# Design review: a minibinder for a Fusobacterium outer membrane protein

The target was an outer membrane protein from Fusobacterium.

Target sequence: MKKIIYFFISLLSSLTMFASEGLGIVSDEDFLKVGVTPENVEKAKVMVDKVSINYKMLILEKKQLELEVNKYVLEGAETNLEKIDALFDKIGDIEAAILKDRIRSQIEMQKYITQEQYLKARDIAVRRLNTPK

Starting binder: NNYFSAAVMEYIFGGGAFATEEDREEFERQLESFAQEVFDLIADDDATAEDFLNAFEEFVDNVADLGMYGFLAQEALDEFRELLASQ

Backbone model:
Amino acid sequence: MKKIIYFFISLLSSLTMFASEGLGIVSDEDFLKVGVTPENVEKAKVMVDKVSINYKMLILEKKQLELEVNKYVLEGAETNLEKIDALFDKIGDIEAAILKDRIRSQIEMQKYITQEQYLKARDIAVRRLNTPK
Amino acid sequence: NNYFSAAVMEYIFGGGAFATEEDREEFERQLESFAQEVFDLIADDDATAEDFLNAFEEFVDNVADLGMYGFLAQEALDEFRELLASQ
């Protein structure tokens, strides 16, 4: 029972850290171990930052439009229906932009880190995370 | 410092499963519920290893489709099953 309790305390601490901070589990060194060059690790970091910023900007814009929809509904949906529909069209455009950015990011990232390299590096990192202290 | 964001990497490489802010928020909610159940089991003098396993399996099922978070949960469950088998 003491080993089980220790396991769960350690597990909950690790999972909470990843959930609240968005910290990654795959390190630069994990990528180096699977054959990614230091130059391509650095290029991949720059791209990760760009993808993150672009996604957050699109999500913020979508949330602003959703709040505006809620305002028009509260003021009177029937009298504001054309405005509400136009906002939904813009929300749809943002959702499409997110999907388009993801595909482009997948294509560009393969220049620096391949799918196979990522999966191998991730396996290394997950094994490390699951090792008891 | 020298780590890549799990959410962004799974967004890029995850094969169709998004690791979105919505997935992170749902994972946090499920984790909070799981943590509460685990602490209740720790405080229960009659709790068994099977009780912990059942709670853990339910948590993993609840988060299985949340991208990288589901992968992490499943790998941890596999490790726990190995711990039980070594008893």

All structures and binding effects described here were predicted by computation, and none was measured.

## Round 1: F13Y, E21L, F56L

In the binder, helix 1's F13 lay against target M109, I113, T114, Q115 and Y118, helix 2's E21 had no steady partner, and helix 3's F56 touched target F7, F8 and L11. Predicted binding improved, and all three mutations entered the baseline.

Y13 added a hydrogen bond to the target's I113 backbone, L21 stayed free, and L56 retained only target F8. The new hydroxyl plausibly helped, though its effect was not isolated.

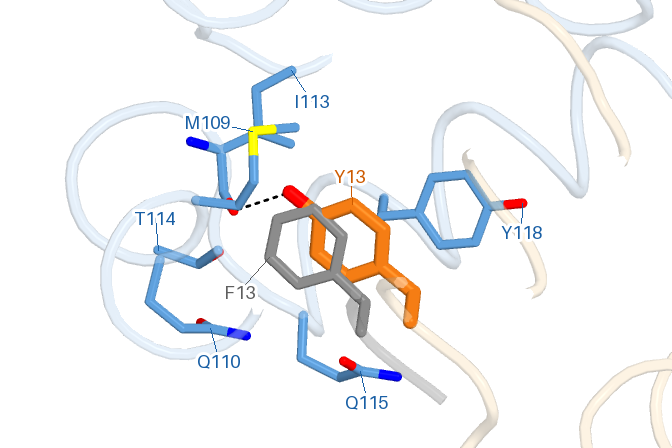
F13Y beside target M109, I113, Q115 and Y118, with the old side chain gray, the new one orange and target residues blue. Only one of the repeated predictions is pictured each time, with dashes for its possible hydrogen bonds; only those that persist from model to model count as bonds in the text.

## Round 2: Y11R, F52L

Helix 1's Y11 contacted target V51, Y55 and R102 and hydrogen-bonded to the target's I98 backbone. Helix 3's F52 met target M1, I4 and F8. The predicted effect was negative.

The variant could not be placed reliably. Arginine may have been repelled by target R102, and leucine may have covered less hydrophobic surface.

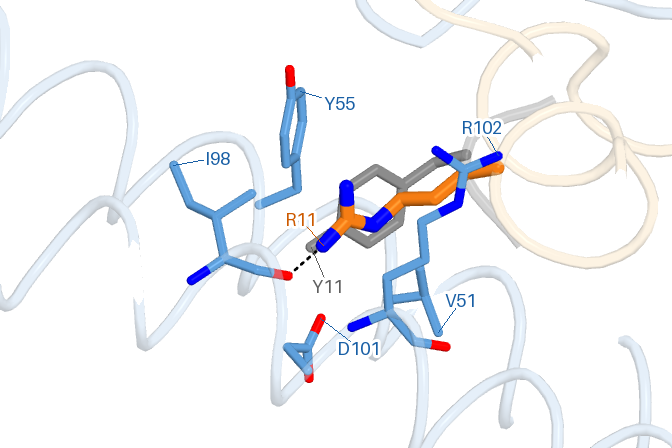
Y11R with target V51, Y55, I98, D101 and R102.

## Round 3: L31E, F52V

L31, in helix 2, rested on target L15, and F52 on target M1, I4 and F8. The pair brought a large predicted loss.

No dependable binding geometry emerged. Burying a carboxylate and shrinking an aromatic side chain could each have been costly along this hydrophobic target helix.

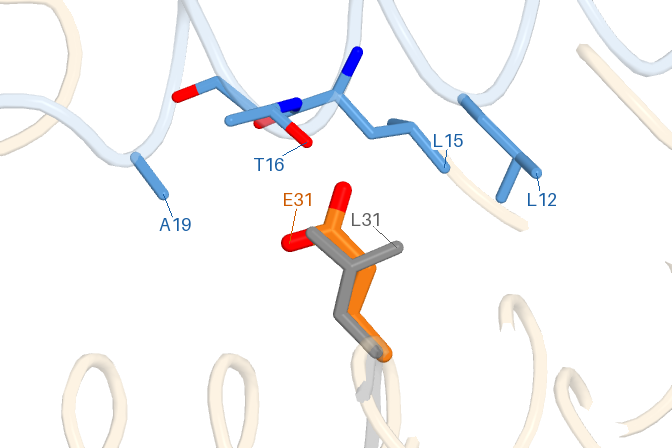
L31E laid onto the baseline pose, with target L12, L15, T16 and A19.

## Round 4: F18L, F52E, L72V

The binder's loop residue F18 touched target R102, F52 covered target M1, I4 and F8, and helix 4's L72 met target F18, R122 and V126. The combination was computed to be highly unfavorable.

Placement was again uncertain, as in every variant lacking F52. That suggested a need for its ring, although it never changed alone.

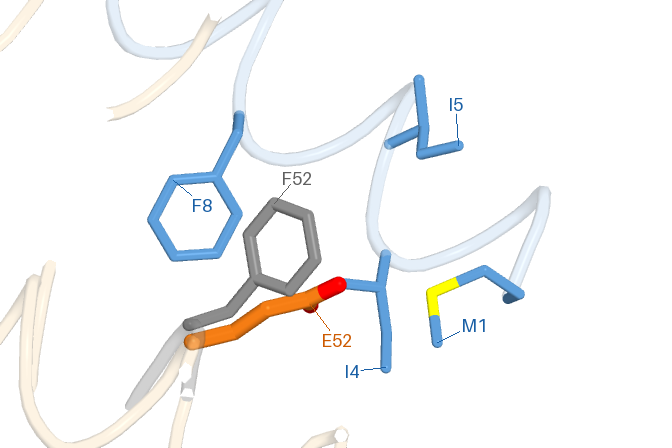
F52E laid onto the baseline pose, with target M1, I4, I5 and F8.

## Round 5: S5D, E22K

S5, in the opening loop, grazed target G22, L23 and G24, while helix 2's E22 had no lasting contact. A large predicted gain made this variant the baseline.

D5 settled against target G22, and K22 only brushed target Y55. Binder F18 gained target I25 and R122, while R24 lost its bond to the target's A19 backbone. Aspartate may have stabilized the start of helix 1, but the contacts did not clearly explain so large an effect.

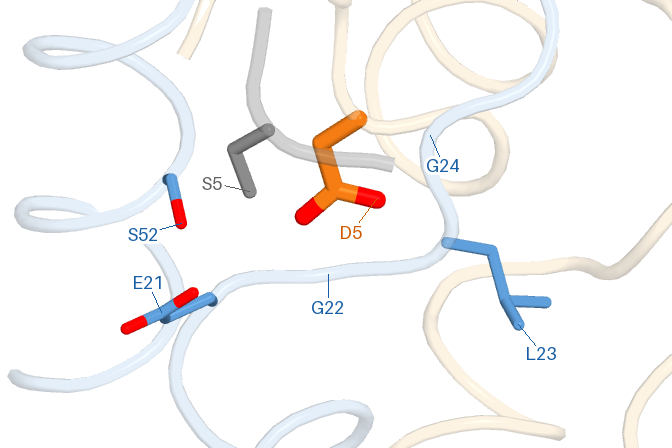
S5D with target E21, G22, L23, G24 and S52.

## Round 6: I12L, A17Y

Helix 1's I12 sat among target V51, S105, Q106 and M109, and loop residue A17 scarcely reached target R122. The variant was expected to be a stronger binder, and both mutations were carried forward.

L12 kept the same partners, while Y17 lay against target R122 and V126. The ring's extra coverage or leucine's different branching could have been responsible.

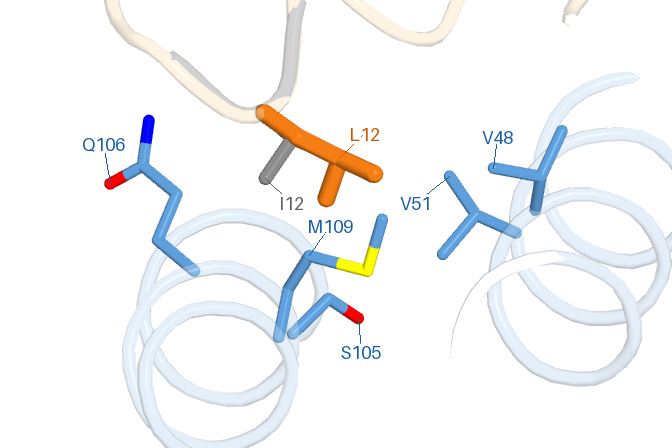
I12L with target V48, V51, S105, Q106 and M109.

## Round 7: Y3D, Y13F

Y3, in the opening loop, covered target G24, I25 and S27, and Y13 hydrogen-bonded to the target's I113 backbone. Predicted binding was sharply reduced.

D3 formed a salt bridge with target K45 but approached the like-charged target D28, and F13 lacked the hydroxyl's bond. The binder shifted and lost backbone pairing with target V26 and D28, which probably outweighed the new bridge.

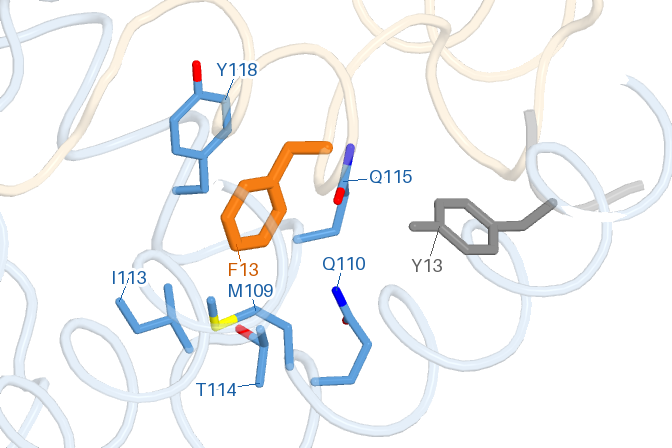
Y13F with target M109, I113, Q115 and Y118, the old binder laid onto the new pose.

## Round 8: D5W, R24Y, F39L

D5 touched target G22. In helix 2, R24 hydrogen-bonded to target S52 and F39 met target L12. The predicted effect was strongly negative.

W5 reached target F18, A19, L23 and V48, while Y24 and L39 disengaged. The binder's first residues left target D28 and K45 for target M17, suggesting that the bulky indole displaced the loop.

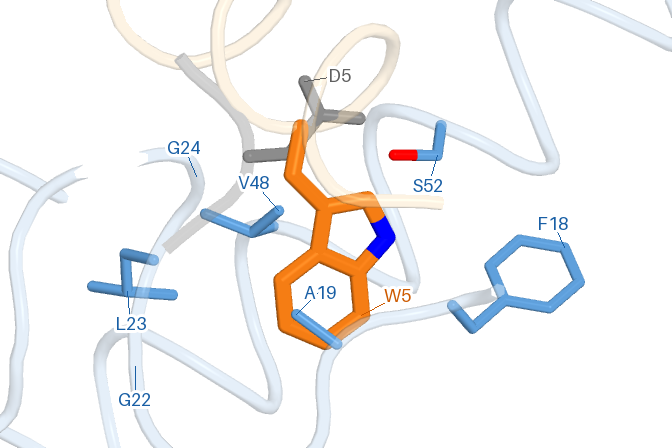
D5W with target F18, A19, G22, L23 and V48.

## Round 9: Y3S, Y11W

Y3 lay along target G24, I25 and S27, and Y11 engaged target V51, Y55, I98, R102 and Q106. This variant was expected to be a much weaker binder.

S3 only skimmed target G24, W11 contacted just target S105, and the pose moved. Both replacements of Y3 coincided with lost backbone pairing, so its ring may have steadied the loop. Tryptophan also failed to reproduce Y11's hydrogen bonds.

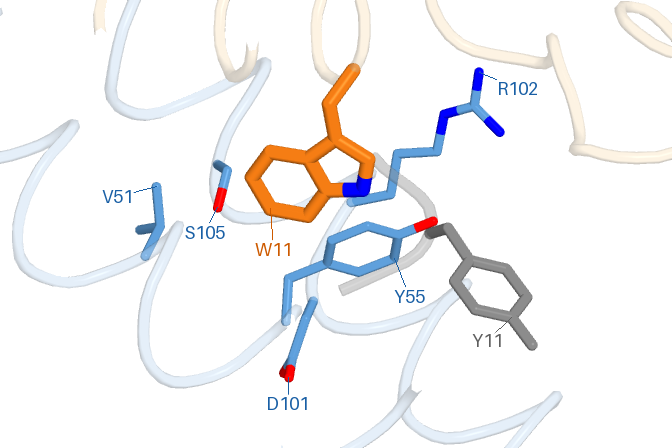
Y11W with target V51, Y55, R102 and S105, the old binder laid onto the new pose.

## Round 10: F18A, R29E

Binder F18 contacted target I25, R122 and V126, and helix 2's R29 sat near the similarly charged target K63. The result was a large predicted loss.

E29 made a salt bridge with target K63, but A18 held no contact and binder E10 lost its bonds to target Y118 and R122. Removing the ring likely cost more than the charge pairing returned.

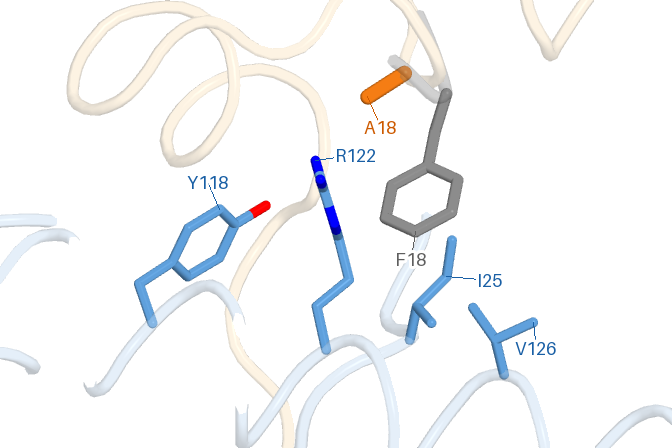
F18A with target I25, Y118, R122 and V126.

## Round 11: F34I, L72P

Helix 2's F34 nestled against target F8, L11 and L12, and L72 against target F18. These mutations were computed to be very unfavorable.

I34 kept only marginal contact with target F8 and L12, and P72 had no steady partner. Isoleucine probably lacked the reach, and proline may have distorted helix 4 besides shortening the side chain.

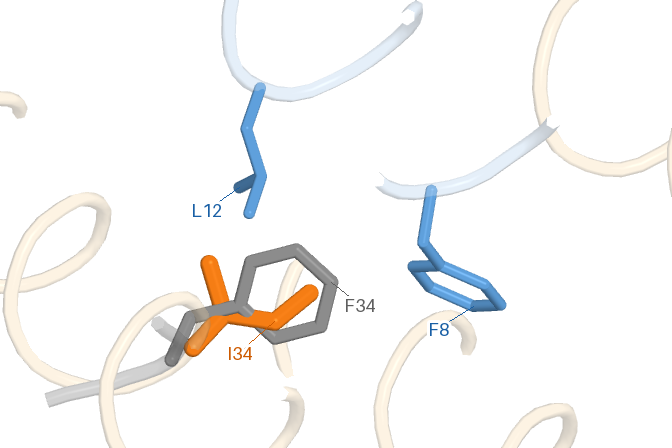
F34I with target F8 and L12, the old binder laid onto the new pose.

## Round 12: F4I, D5Q, F34I

Loop residue F4 filled a pocket including target F31, V41, A44, K45 and V48. D5 met target G22, and F34 target F8, L11 and L12. Predicted binding fell steeply.

I4 kept its backbone bond to target V26 but no longer reached target V41 or A44, and I34 again nearly lost contact. Q5's new hydrogen bond to target D49 apparently could not offset the thinner packing.

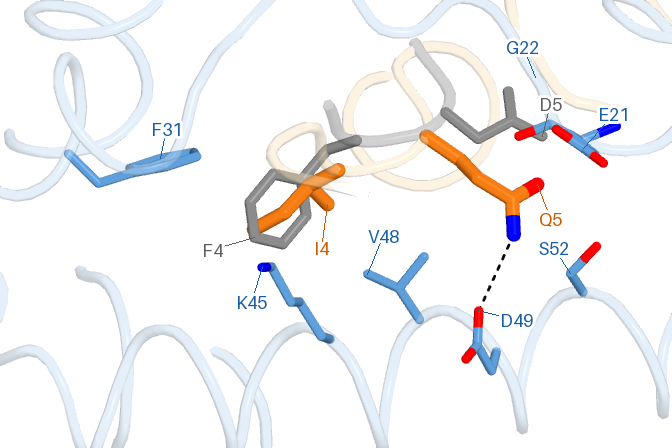
F4I and D5Q with target E21, G22, F31, K45, V48 and D49.

## Round 13: M68D, F80M

In helix 4, M68 touched target L23 and I25, and F80 target I4, F7 and F8. The predicted effect was heavily negative.

D68 bonded to target R122 and the target's I25 backbone, but binder A6 lost its backbone pairing with target L23. M80 kept the ring's partners. A charge may have disturbed the hydrophobic target loop, though a poorer methionine fit remained possible.

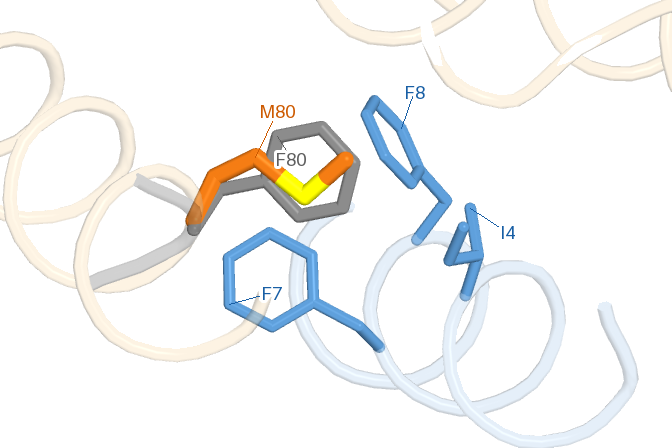
F80M with target I4, F7 and F8, the old binder laid onto the new pose.

## Round 14: E25N, E28P

Both helix 2 glutamates formed salt bridges with target K56, while E25 also touched target Y55 and E28 target A19. The variant was expected to bind far more weakly.

Neither replacement held a steady contact. Lost charge pairing and a proline within the helix were both plausible causes.

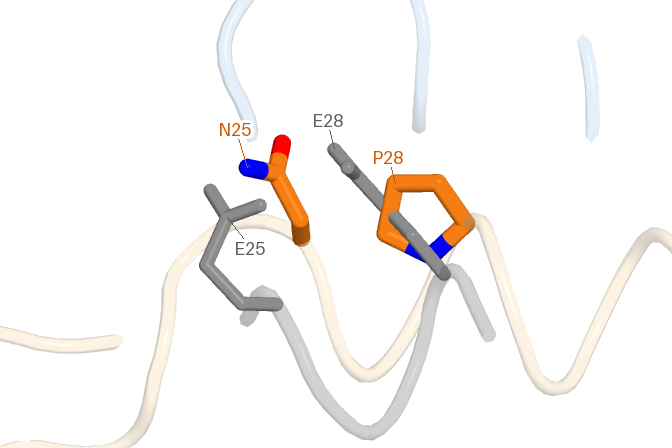
E28P and E25N, the old binder laid onto the new pose, with no target residue close enough to draw.

## Round 15: F18Y, M68F

Binder F18 leaned on target I25, R122 and V126, and M68 on target L23 and I25. Predicted binding was greatly reduced.

Y18 moved to target I98 and L99, and F68 retained only target L23. Binder A6 also lost target L23 and I25, suggesting that this cluster accommodated the added hydroxyl or the rigid ring poorly.

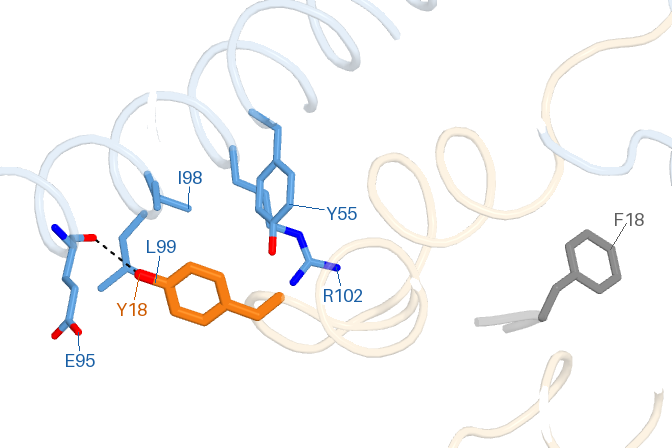
F18Y with target Y55, I98, L99 and R102, the old binder laid onto the new pose.

## Round 16: L12Y, F80W

L12 occupied the space between target V51, S105, Q106 and M109, and F80 met target I4, F7 and F8. Enlarging both was computed to be strongly unfavorable.

Y12 reached target M47 and V48, and its backbone bond switched from target Q106 to Q110. W80 kept the same partners. Crowding was possible, but the contacts gave no clear explanation.

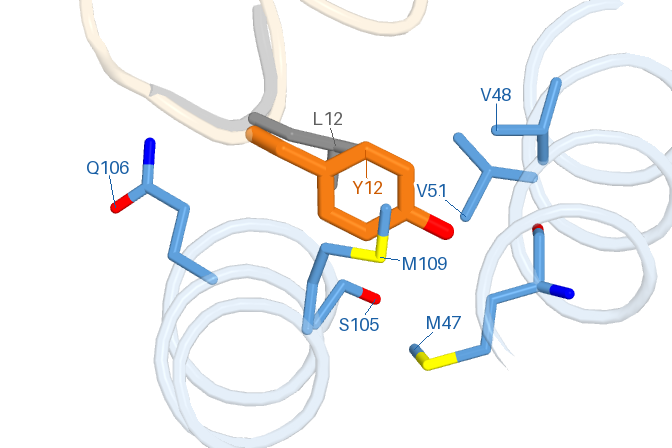
L12Y with target M47, V48, V51, S105, Q106 and M109.

## Round 17: F4W, L21A, R29E

F4 sat in the pocket around target F31, L21 touched target Y55, and R29 lay near target K63. A large predicted loss followed.

W4 stayed in the pocket, reaching target I113 and hydrogen-bonding to target D28, while A21 and E29 had no steady partners. Binder N2 and A6 lost their backbone pairing with the target, so the larger ring may have pried the loop away.

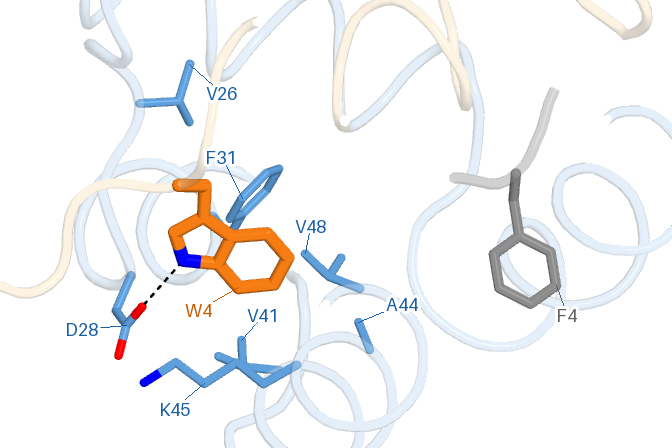
F4W with target D28, F31, V41, A44, K45 and V48, the old binder laid onto the new pose.

## The resulting design: S5D, I12L, F13Y, A17Y, E21L, E22K, F56L

The best design was the round 6 baseline, which combined the mutations of rounds 1, 5 and 6. It was expected to be a much stronger binder than the starting design, and its interface was modelled with confidence.

Final binder: NNYFDAAVMEYLYGGGYFATLKDREEFERQLESFAQEVFDLIADDDATAEDFLNALEEFVDNVADLGMYGFLAQEALDEFRELLASQ

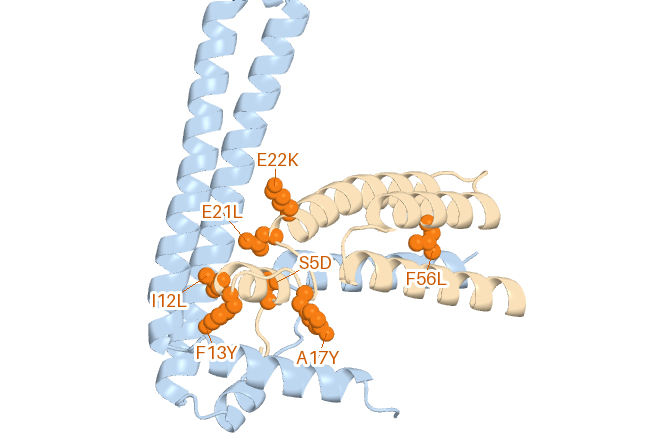
The whole final complex, with the target pale blue, the binder pale orange and side chains that differ from the start as orange spheres.

## What the predictions favored

Mutations always came in groups, so preferences at single positions were inferences.

In the binder's opening loop, the predictions favored Y3, a pocket-sized F4 and a small, acidic D5, with backbone pairing to target L23, V26 and D28 intact. In helix 1, they favored tyrosines at 11 and 13 for bonding to the target backbone, with leucine between them. Binder Y17 and F18 supplied rings against target R122 and V126, and the flexible, nonpolar M68 suited target L23 and I25.

The target's first helix was best matched by hydrophobic binder residues, notably L31, F34, F52, L72 and F80, and target K56 by the binder's acidic E25 and E28.

The predictions argued against charges on hydrophobic patches, prolines within helices, smaller side chains at binder positions 3, 4, 18, 34 and 52, and bulkier ones at 4, 5, 11 and 12. New salt bridges did not rescue predicted binding when existing packing or backbone pairing was lost.